# Side-chain changes in a minibinder against Prp

The binding site on Prp, a ribosomal processing cysteine protease from Bacillota, mixes nonpolar helical surfaces with charged side chains and an acidic loop. A binder must cover hydrocarbon while leaving polar groups with partners or water. All structures and binding outcomes here are computed; nothing has been measured.

Target sequence: MTRAIFRTRAQRILGFEISGHSGYAEAGEDIVCAGVSSAVQLTVNAVVEIIGVAAQVRSRREDAFVSLTLPGEMDDECMQQCQIALRALLLQLELLEEECPEFLNVIHSEV

The starting binder has 89 residues, forming three helices and an aspartate-rich tail: DEDEEILELLEELYNRQAKQFAKHIGPEDVEKFEKISKRSARKLFEIILEDGLDKEKVIKFLRAMIRNFDLFGAFFFPSYDDDDDDDDQ

Folding the sequences together gives this model.
């Protein structure tokens, strides 16, 4: 099961951690793995490359782990743009969870 | 019309995502993935309109997203990369 944890504070997403193989199908044929990977890639590119925020991005291949953490301080315009990208990720993963509920779990964690 | 351009860019972005990742999905699930991608584009369009952002800046942002998507050489796929030692044939 893939687990996606979104850390929130006052209705803002501050970061996410996604880990675990879905177990839905074999590598290269897994809609859960492909859907999560595509959504995360789009989001990381948006935040780091397009908006240009110095987010902390970590990954580990062994347990299919990826995380992104926004810096503690940023101007309001950058934060708004990051929220669009991060809410887009959350929405895409929730739609995927709806289709594959035994293989993906989306968790909100208020901090 | 800026709203129409934003929707077109979102649809193109998510269509490219769906096409690129469809070859890594079992054939029976490809339509499901395309449906998810299309719904994601529409929901993001609604979020953008609701937030009242500067539409010229949004268009520039989405064009840059599409450009970077095409130039992106490596995917962030822990389970995607084959890391076997494949000394076989």
């Amino acid at each position: 099961m893939t687990r996606a944890i979104f850390r929130t504070r006052a209705q803002r997403i501050l970061g996410f951690e996604i880990s675990g193989h879905s177990g839905y199908a074999e590598a290269g044929e897994d809609i859960v793995c492909a859907g999560v990977s595509s959504a995360v890639q789009l989001t990381v590119n948006a935040v780091v490359e397009i908006i240009g925020v110095a987010a902390q991005v970590r990954s580990r291949r062994e347990d299919a782990f990826v995380s992104l953490t926004l810096p503690g301080e940023m101007d309001d315009e950058c934060m708004q743009q990051c929220q669009i990208a991060l809410r887009a990720l959350l929405l895409q993963l929730e739609l995927l969870e709806e289709e594959c509920p035994e293989f993906l779990n989306v968790i909100h964690s208020e901090v | 019309d800026e709203d129409e351009e934003i929707l077109e860019l979102l649809e193109e972005l998510y269509n490219r995502q769906a096409k690129q990742f469809a070859k890594h999905i079992g054939p029976e699930d490809v339509e499901k993935f395309e449906k998810i991608s299309k719904r994601s584009a529409r929901k993001l369009f609604e979020i953008i309109l609701e937030d009242g952002l500067d539409k010229e800046k949004v268009i520039k942002f989405l064009r840059a997203m599409i450009r970077n998507f095409d130039l992106f050489g490596a995917f962030f796929f822990p389970s995607y990369d084959d890391d076997d030692d494949d000394d076989d044939q």

Each variant is built on and compared with the reference, the best design so far. Residues belong to the binder unless assigned to the target.

## 1. Positions 57 and 88

Combining p.Lys57Ser and p.Asp88Phe gives a predicted gain and a new reference. In helix 3, serine trades lysine's salt bridge to target Glu77 for glancing contact, while tail position 88 finds no steady partner before or after. These contacts do not explain the gain.

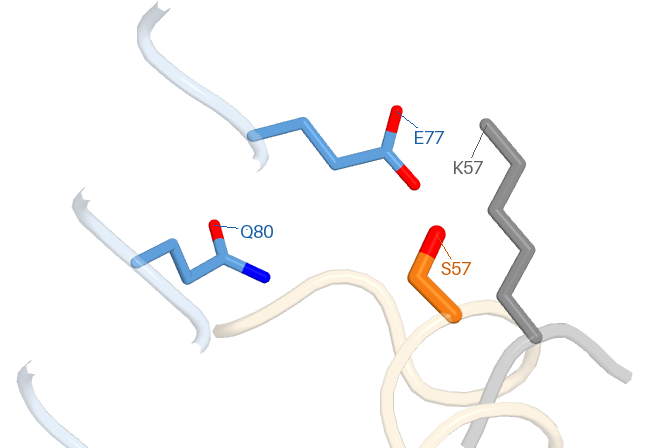
Mutation p.Lys57Ser beside target Glu77 and Gln80, with the old side chain gray, the new orange and target residues blue, as in all close-ups. Here and below, any dashes link polar atoms that lie close in one sampled model; the discussion ignores those that don't recur across predictions.

## 2. Positions 29 and 53

With p.Asp29Gln and p.Leu53Ala, computed binding goes down sharply. Asp29 in helix 2 hydrogen-bonds to target Tyr24; the longer, neutral glutamine does not. Alanine gives up loop residue Leu53's packing on target Gln80 and Ile84, and the binder shifts. Either mutation could be responsible.

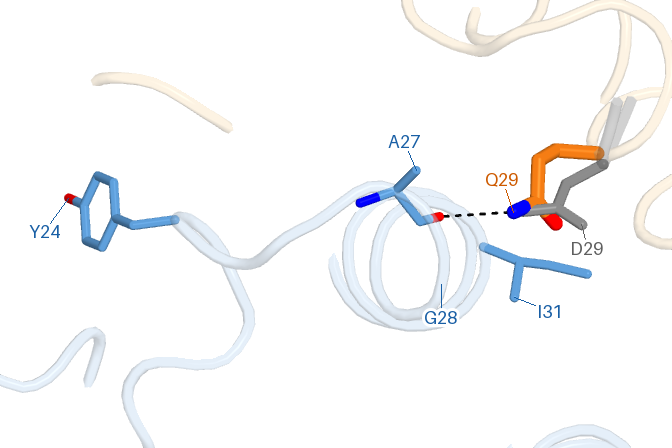
Mutation p.Asp29Gln with target Tyr24 and Ile31.

## 3. Positions 25 and 39

The pair p.Ile25Trp and p.Arg39Tyr brings a large predicted loss. Ile25, in the loop after helix 1, rests on target Ile31 and Ala34, where tryptophan may be too bulky. Tyrosine cannot reproduce Arg39's salt bridge from helix 2 to target Glu98. The variant cannot be placed reliably, so its contacts are unknown.

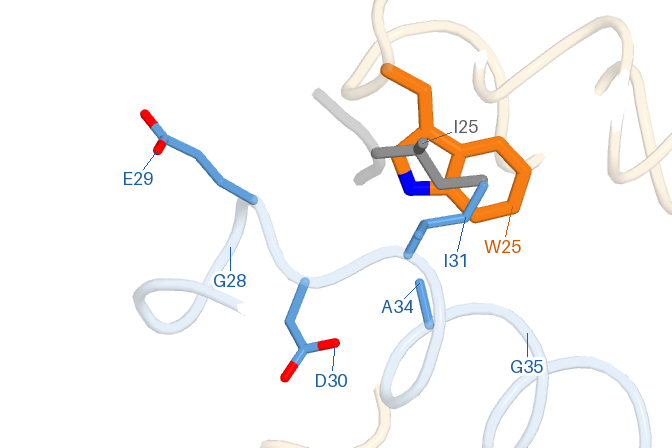
Mutation p.Ile25Trp with target Ile31 and Ala34.

## 4. Positions 43, 48 and 51

Three helix 2 mutations, p.Lys43Gln, p.Ile48Met and p.Asp51Glu, send computed binding far down. Gln43 keeps lysine's contact with target Leu91 but not Leu95, Met48 packs more fully on target Ile84, and Glu51 retains the salt bridge to target Arg87. Farther away, Asp29 releases target Tyr24, which may matter more than these modest local changes.

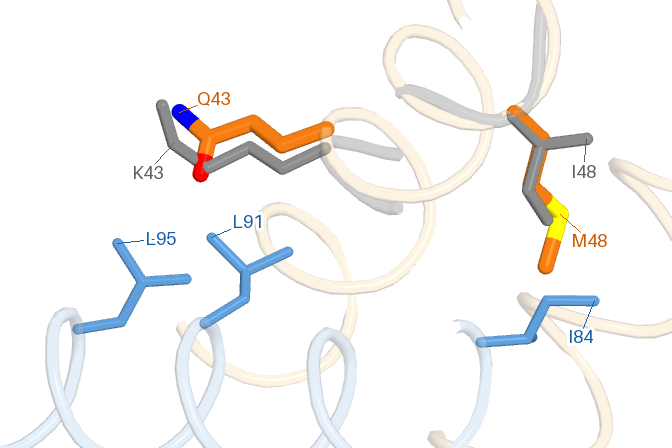
Mutations p.Lys43Gln and p.Ile48Met with target Ile84, Leu91 and Leu95.

## 5. Positions 17 and 61

A large predicted loss follows p.Gln17Glu and p.Phe61Val. Gln17 in helix 1 hydrogen-bonds to target Gln92 and the backbone of target Ser38, while Phe61 in helix 3 covers target Ala46, Ile50 and Ile51. The pair adds charge at a polar contact and shrinks a hydrophobic one, and no dependable binding arrangement emerges.

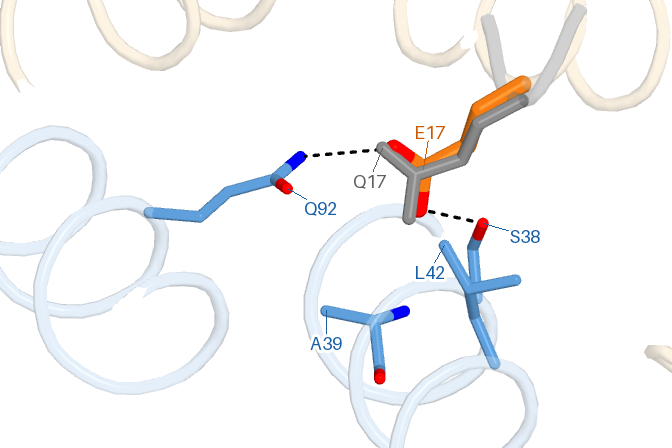
Mutation p.Gln17Glu with target Ser38 and Gln92.

## 6. Positions 14, 25 and 76

For p.Tyr14Leu, p.Ile25Leu and p.Phe76Ser, computed binding drops steeply. Removing the rings loosens helix 1 from target Gln92 and the tail from target Ser37. Leu25 leaves target Ile31 and Ala34 for Glu29, suggesting that branching matters even between isomers, although the three effects cannot be separated.

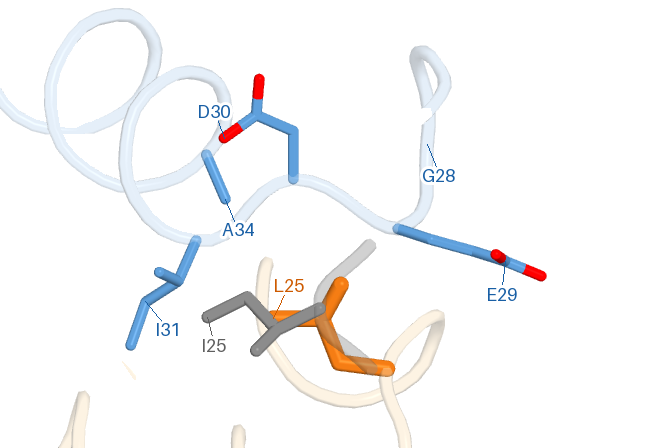
Mutation p.Ile25Leu with target Glu29, Ile31 and Ala34.

## 7. Positions 25 and 32

Introducing p.Ile25Lys and p.Lys32Thr produces a large predicted loss. Lys25 contacts target Asp30 and Ala34 but abandons Ile31, and Thr32 in helix 2 keeps target Ile31 without reaching Glu99. Helix 1 also loses contacts with target Ser37 and Ser38, which a new salt bridge from Lys35 to target Glu99 apparently cannot offset.

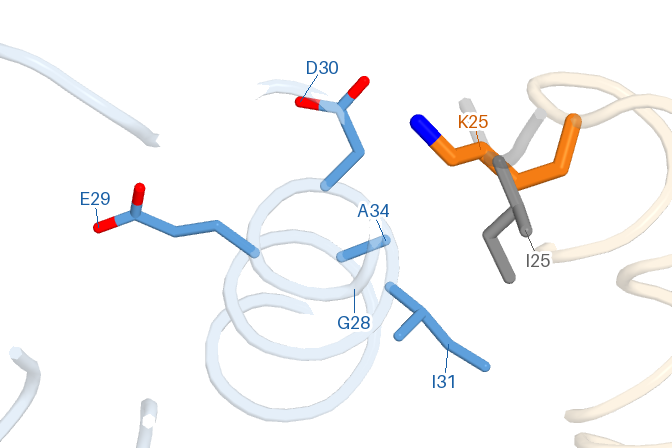
Mutation p.Ile25Lys with target Asp30, Ile31 and Ala34.

## 8. Positions 13, 44 and 72

With p.Leu13Arg, p.Leu44Phe and p.Phe72Arg, the predicted loss is large. Leu13 in helix 1 packs on target Leu42, Leu44 in helix 2 on target Ala88, and Phe72 in helix 3 on target Glu49. Two new charges and a bulkier ring may disrupt this packing, but the resulting complex is too uncertain to tell.

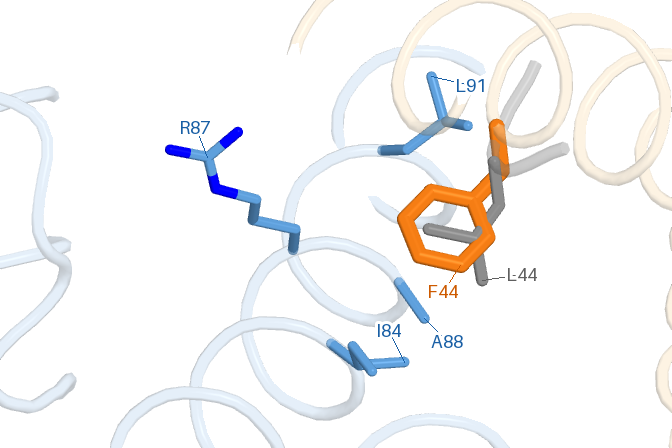
Mutation p.Leu44Phe with target Ala88 and Leu91.

## 9. Positions 36 and 72

Computed binding goes down with p.Ile36Thr and p.Phe72Ser. In helix 2, threonine exchanges isoleucine's contacts with target Leu96 and Glu99 for Leu95. Ser72 loses both the packing on target Glu49 and a backbone hydrogen bond to target Gln41. Both smaller, polar residues plausibly bury less surface.

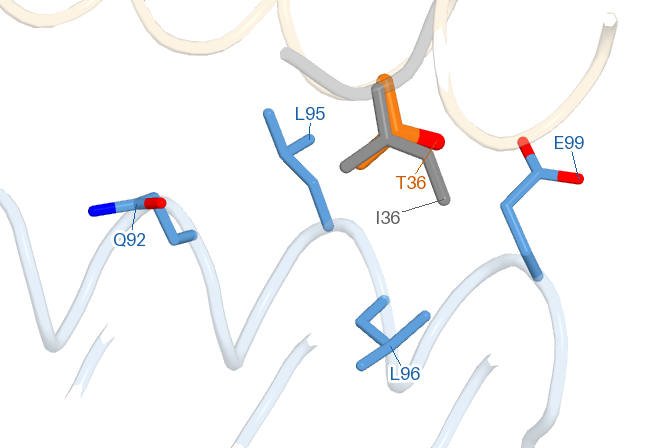
Mutation p.Ile36Thr with target Leu95, Leu96 and Glu99.

## 10. Positions 47, 86 and 87

Together, p.Ile47Asn, p.Asp86Leu and p.Asp87Leu yield a predicted gain and become part of the reference. In helix 2, Asn47 gives up isoleucine's contact with target Leu91 but adds a hydrogen bond to target Arg87. Where the tail aspartates had no steady partners, Leu86 packs on target Cys33 and Leu87 on target Val66. Added hydrophobic contact, reduced negative charge and the hydrogen bond could each contribute.

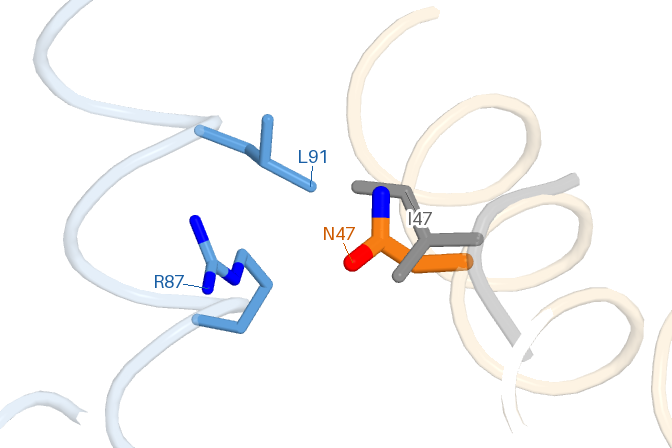
Mutation p.Ile47Asn with target Arg87 and Leu91.

## 11. Positions 24, 29 and 44

The set p.His24Phe, p.Asp29Gln and p.Leu44Ile drives computed binding far down. Phe24, ending helix 1, loses histidine's backbone hydrogen bonds to target Glu29 and Asp30, and Gln29 again misses target Tyr24. Ile44 keeps target Ala88 and Leu91 but drops Arg87. The binder shifts, consistent with a weakened hold on the acidic loop.

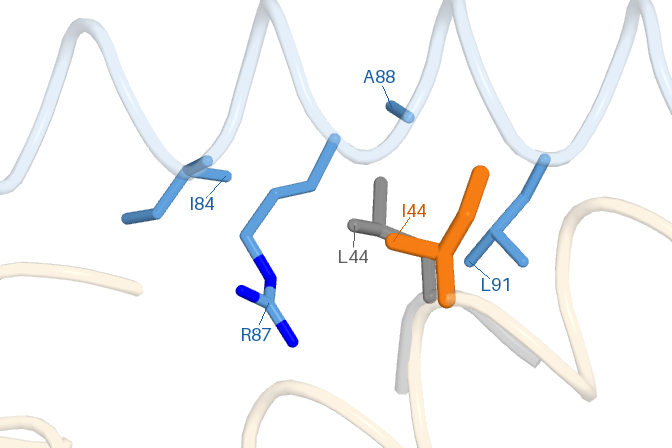
Mutation p.Leu44Ile with target Arg87, Ala88 and Leu91.

## 12. Positions 13 and 33

Pairing p.Leu13Phe with p.Phe33Met causes a large predicted loss. Phe13 does not keep leucine's contact with target Leu42. In helix 2, Met33 retains target Ile31 but leaves Gly35, whose lack of a side chain may suit a flat ring. Gln17 also detaches from target Ser38.

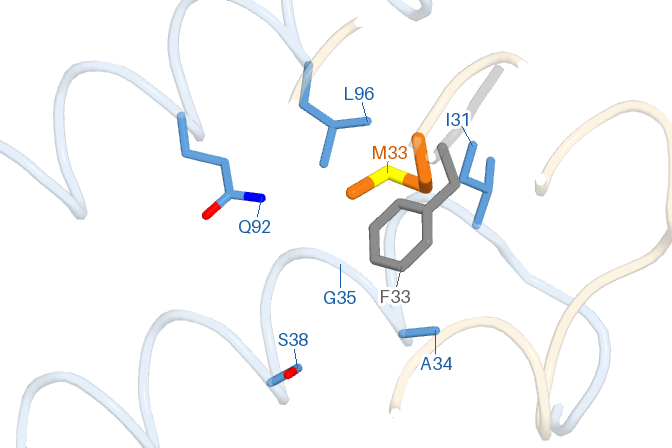
Mutation p.Phe33Met with target Ile31 and Gly35.

## 13. Positions 18, 71 and 73

Computed binding falls sharply with p.Ala18Val, p.Leu71Lys and p.Gly73Met. Position 18 in helix 1 stays off the target, and Lys71 in helix 3 loses only a marginal contact with target Asn45. Met73 packs on target Gln41 in place of glycine's backbone hydrogen bond. These changes scarcely explain the loss, though replacing glycine may restrict how the tail turns.

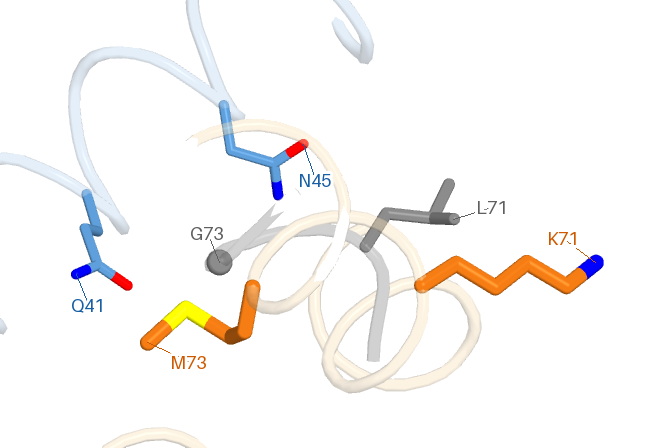
Mutations p.Gly73Met and p.Leu71Lys with target Gln41 and Asn45.

## 14. Positions 21 and 89

With p.Phe21Val and p.Gln89Asn, computed binding goes up, and both enter the reference. In helix 1, Val21 keeps target Ala34 but releases Ser37 and Ser38, while terminal Asn89 loses glutamine's contacts with target His21, Ala27 and Cys33. Gln17 now hydrogen-bonds to the target Ser38 side chain rather than its backbone, and Ser40 bonds to target Gln92. The smaller valine may let the helices settle differently, but its effect is not isolated.

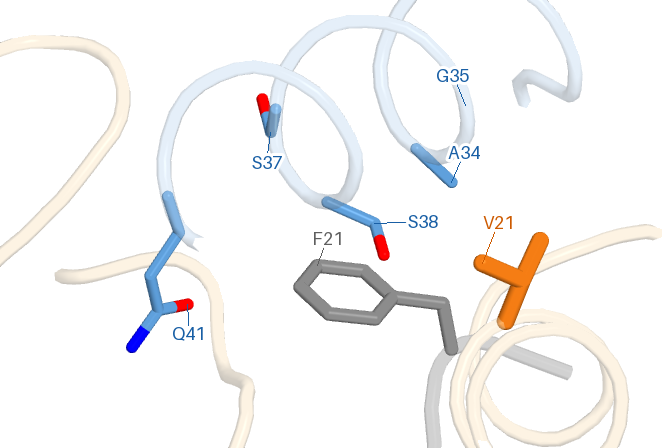
Mutation p.Phe21Val with target Ala34, Ser37 and Ser38.

## 15. Positions 32 and 47

The mutations p.Lys32Thr and p.Asn47Met leave computed binding about level, so neither is kept. Thr32 preserves contact with target Ile31 and Glu99, and Met47 packs on target Arg87 as asparagine does. This tolerance points toward p.Ile25Lys as the problem in variant 7, although the reference has since changed.

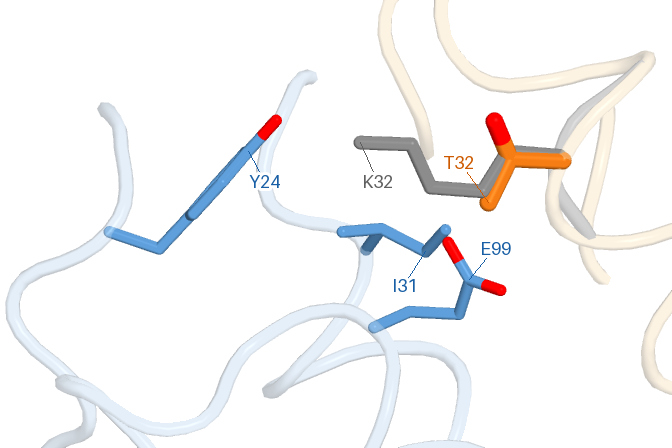
Mutation p.Lys32Thr with target Ile31 and Glu99.

## 16. Positions 53, 54 and 75

No clear predicted change accompanies p.Leu53Ala, p.Asp54Pro and p.Phe75Asp, and the reference stands. Ala53 loses target Ile84, but Leu44 and Ile48 take up that surface. Loop positions 54 and 75 only graze target Gln80 and Gln41, respectively, so have little to lose. By inference, p.Asp29Gln is the likelier cause of the loss in variant 2.

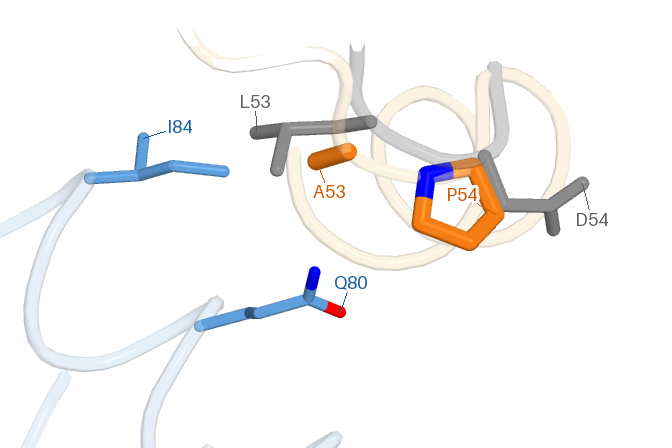
Mutations p.Leu53Ala and p.Asp54Pro with target Gln80 and Ile84.

## 17. Positions 14 and 54

With p.Tyr14Phe and p.Asp54Pro, computed binding holds roughly steady, and neither is adopted. Phe14 packs on target Gln92 like tyrosine, suggesting that the hydroxyl is dispensable. Pro54 remains peripheral. Ser40 loses its bond to target Gln92, perhaps balanced by new packing elsewhere.

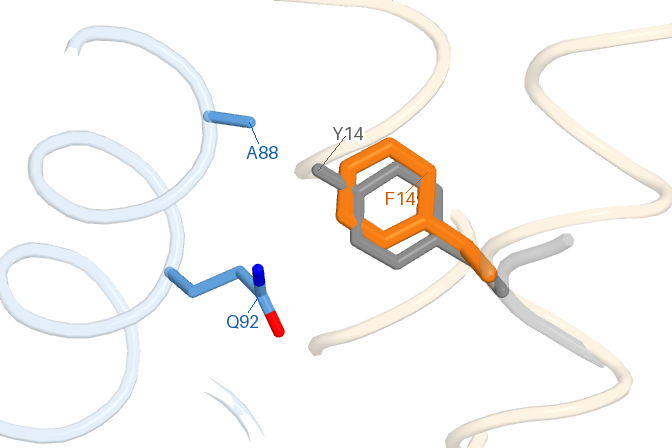
Mutation p.Tyr14Phe with target Ala88 and Gln92.

## 18. Positions 17 and 80

Combining p.Gln17Glu and p.Tyr80Trp gives neither a predicted gain nor a loss, and the reference remains. Glutamate, also a hydrogen-bond acceptor, preserves glutamine's bonds to target Ser38 and Gln92. In the tail, Trp80 contacts target Ala34 and Ser37 instead of Ala27. Tolerance of Glu17 here implicates p.Phe61Val in variant 5, albeit on a different background.

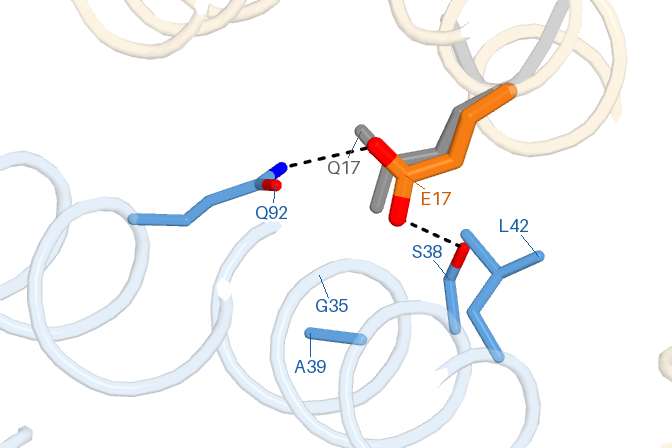
Mutation p.Gln17Glu with target Ser38, Leu42 and Gln92.

## The resulting design

Variant 14 is best overall, with a confidently modelled interface and a large predicted gain over the start. It carries p.Phe21Val, p.Ile47Asn, p.Lys57Ser, p.Asp86Leu, p.Asp87Leu, p.Asp88Phe and p.Gln89Asn.

Final sequence: DEDEEILELLEELYNRQAKQVAKHIGPEDVEKFEKISKRSARKLFENILEDGLDKESVIKFLRAMIRNFDLFGAFFFPSYDDDDDLLFN

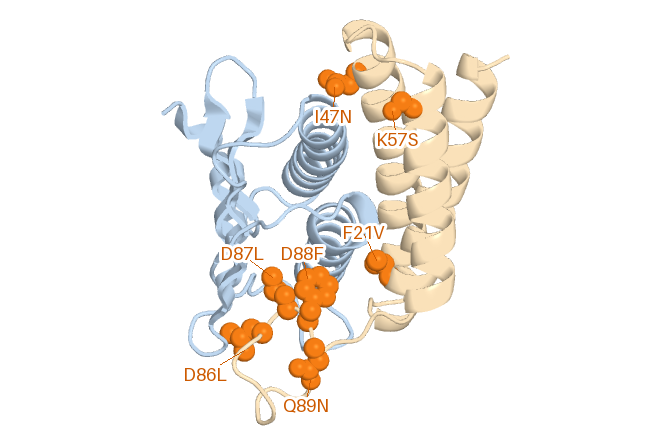
The final complex, with the target pale blue, the binder pale orange and side chains differing from the start as orange spheres.

Because the mutations come in groups, individual preferences remain inferences. Near the target's acidic loop, the predictions favor Ile25 and aromatic Phe33 against target Ile31, Asp29 bonded to target Tyr24, and an intact backbone bond from His24 to target Glu29. Along the target's helices, they favor hydrophobic Ile36 on target Leu96, Leu44 on target Ala88 and Leu91, and a large ring at 61 over target Ile50 and Ile51.

Target Ser38 and Gln92 suit a hydrogen-bonding side chain at 17, with a ring at 14 alongside, while Arg39 pairs with target Glu98. Compact Val21 and a less acidic, more hydrophobic tail accompany predicted gains, and positions 32, 47, 53 and 54 tolerate change. The predictions argue against replacing Ile25, Asp29 or Gly73, putting arginine or phenylalanine at 13, or shrinking the hydrophobic side chains at 36 and 61.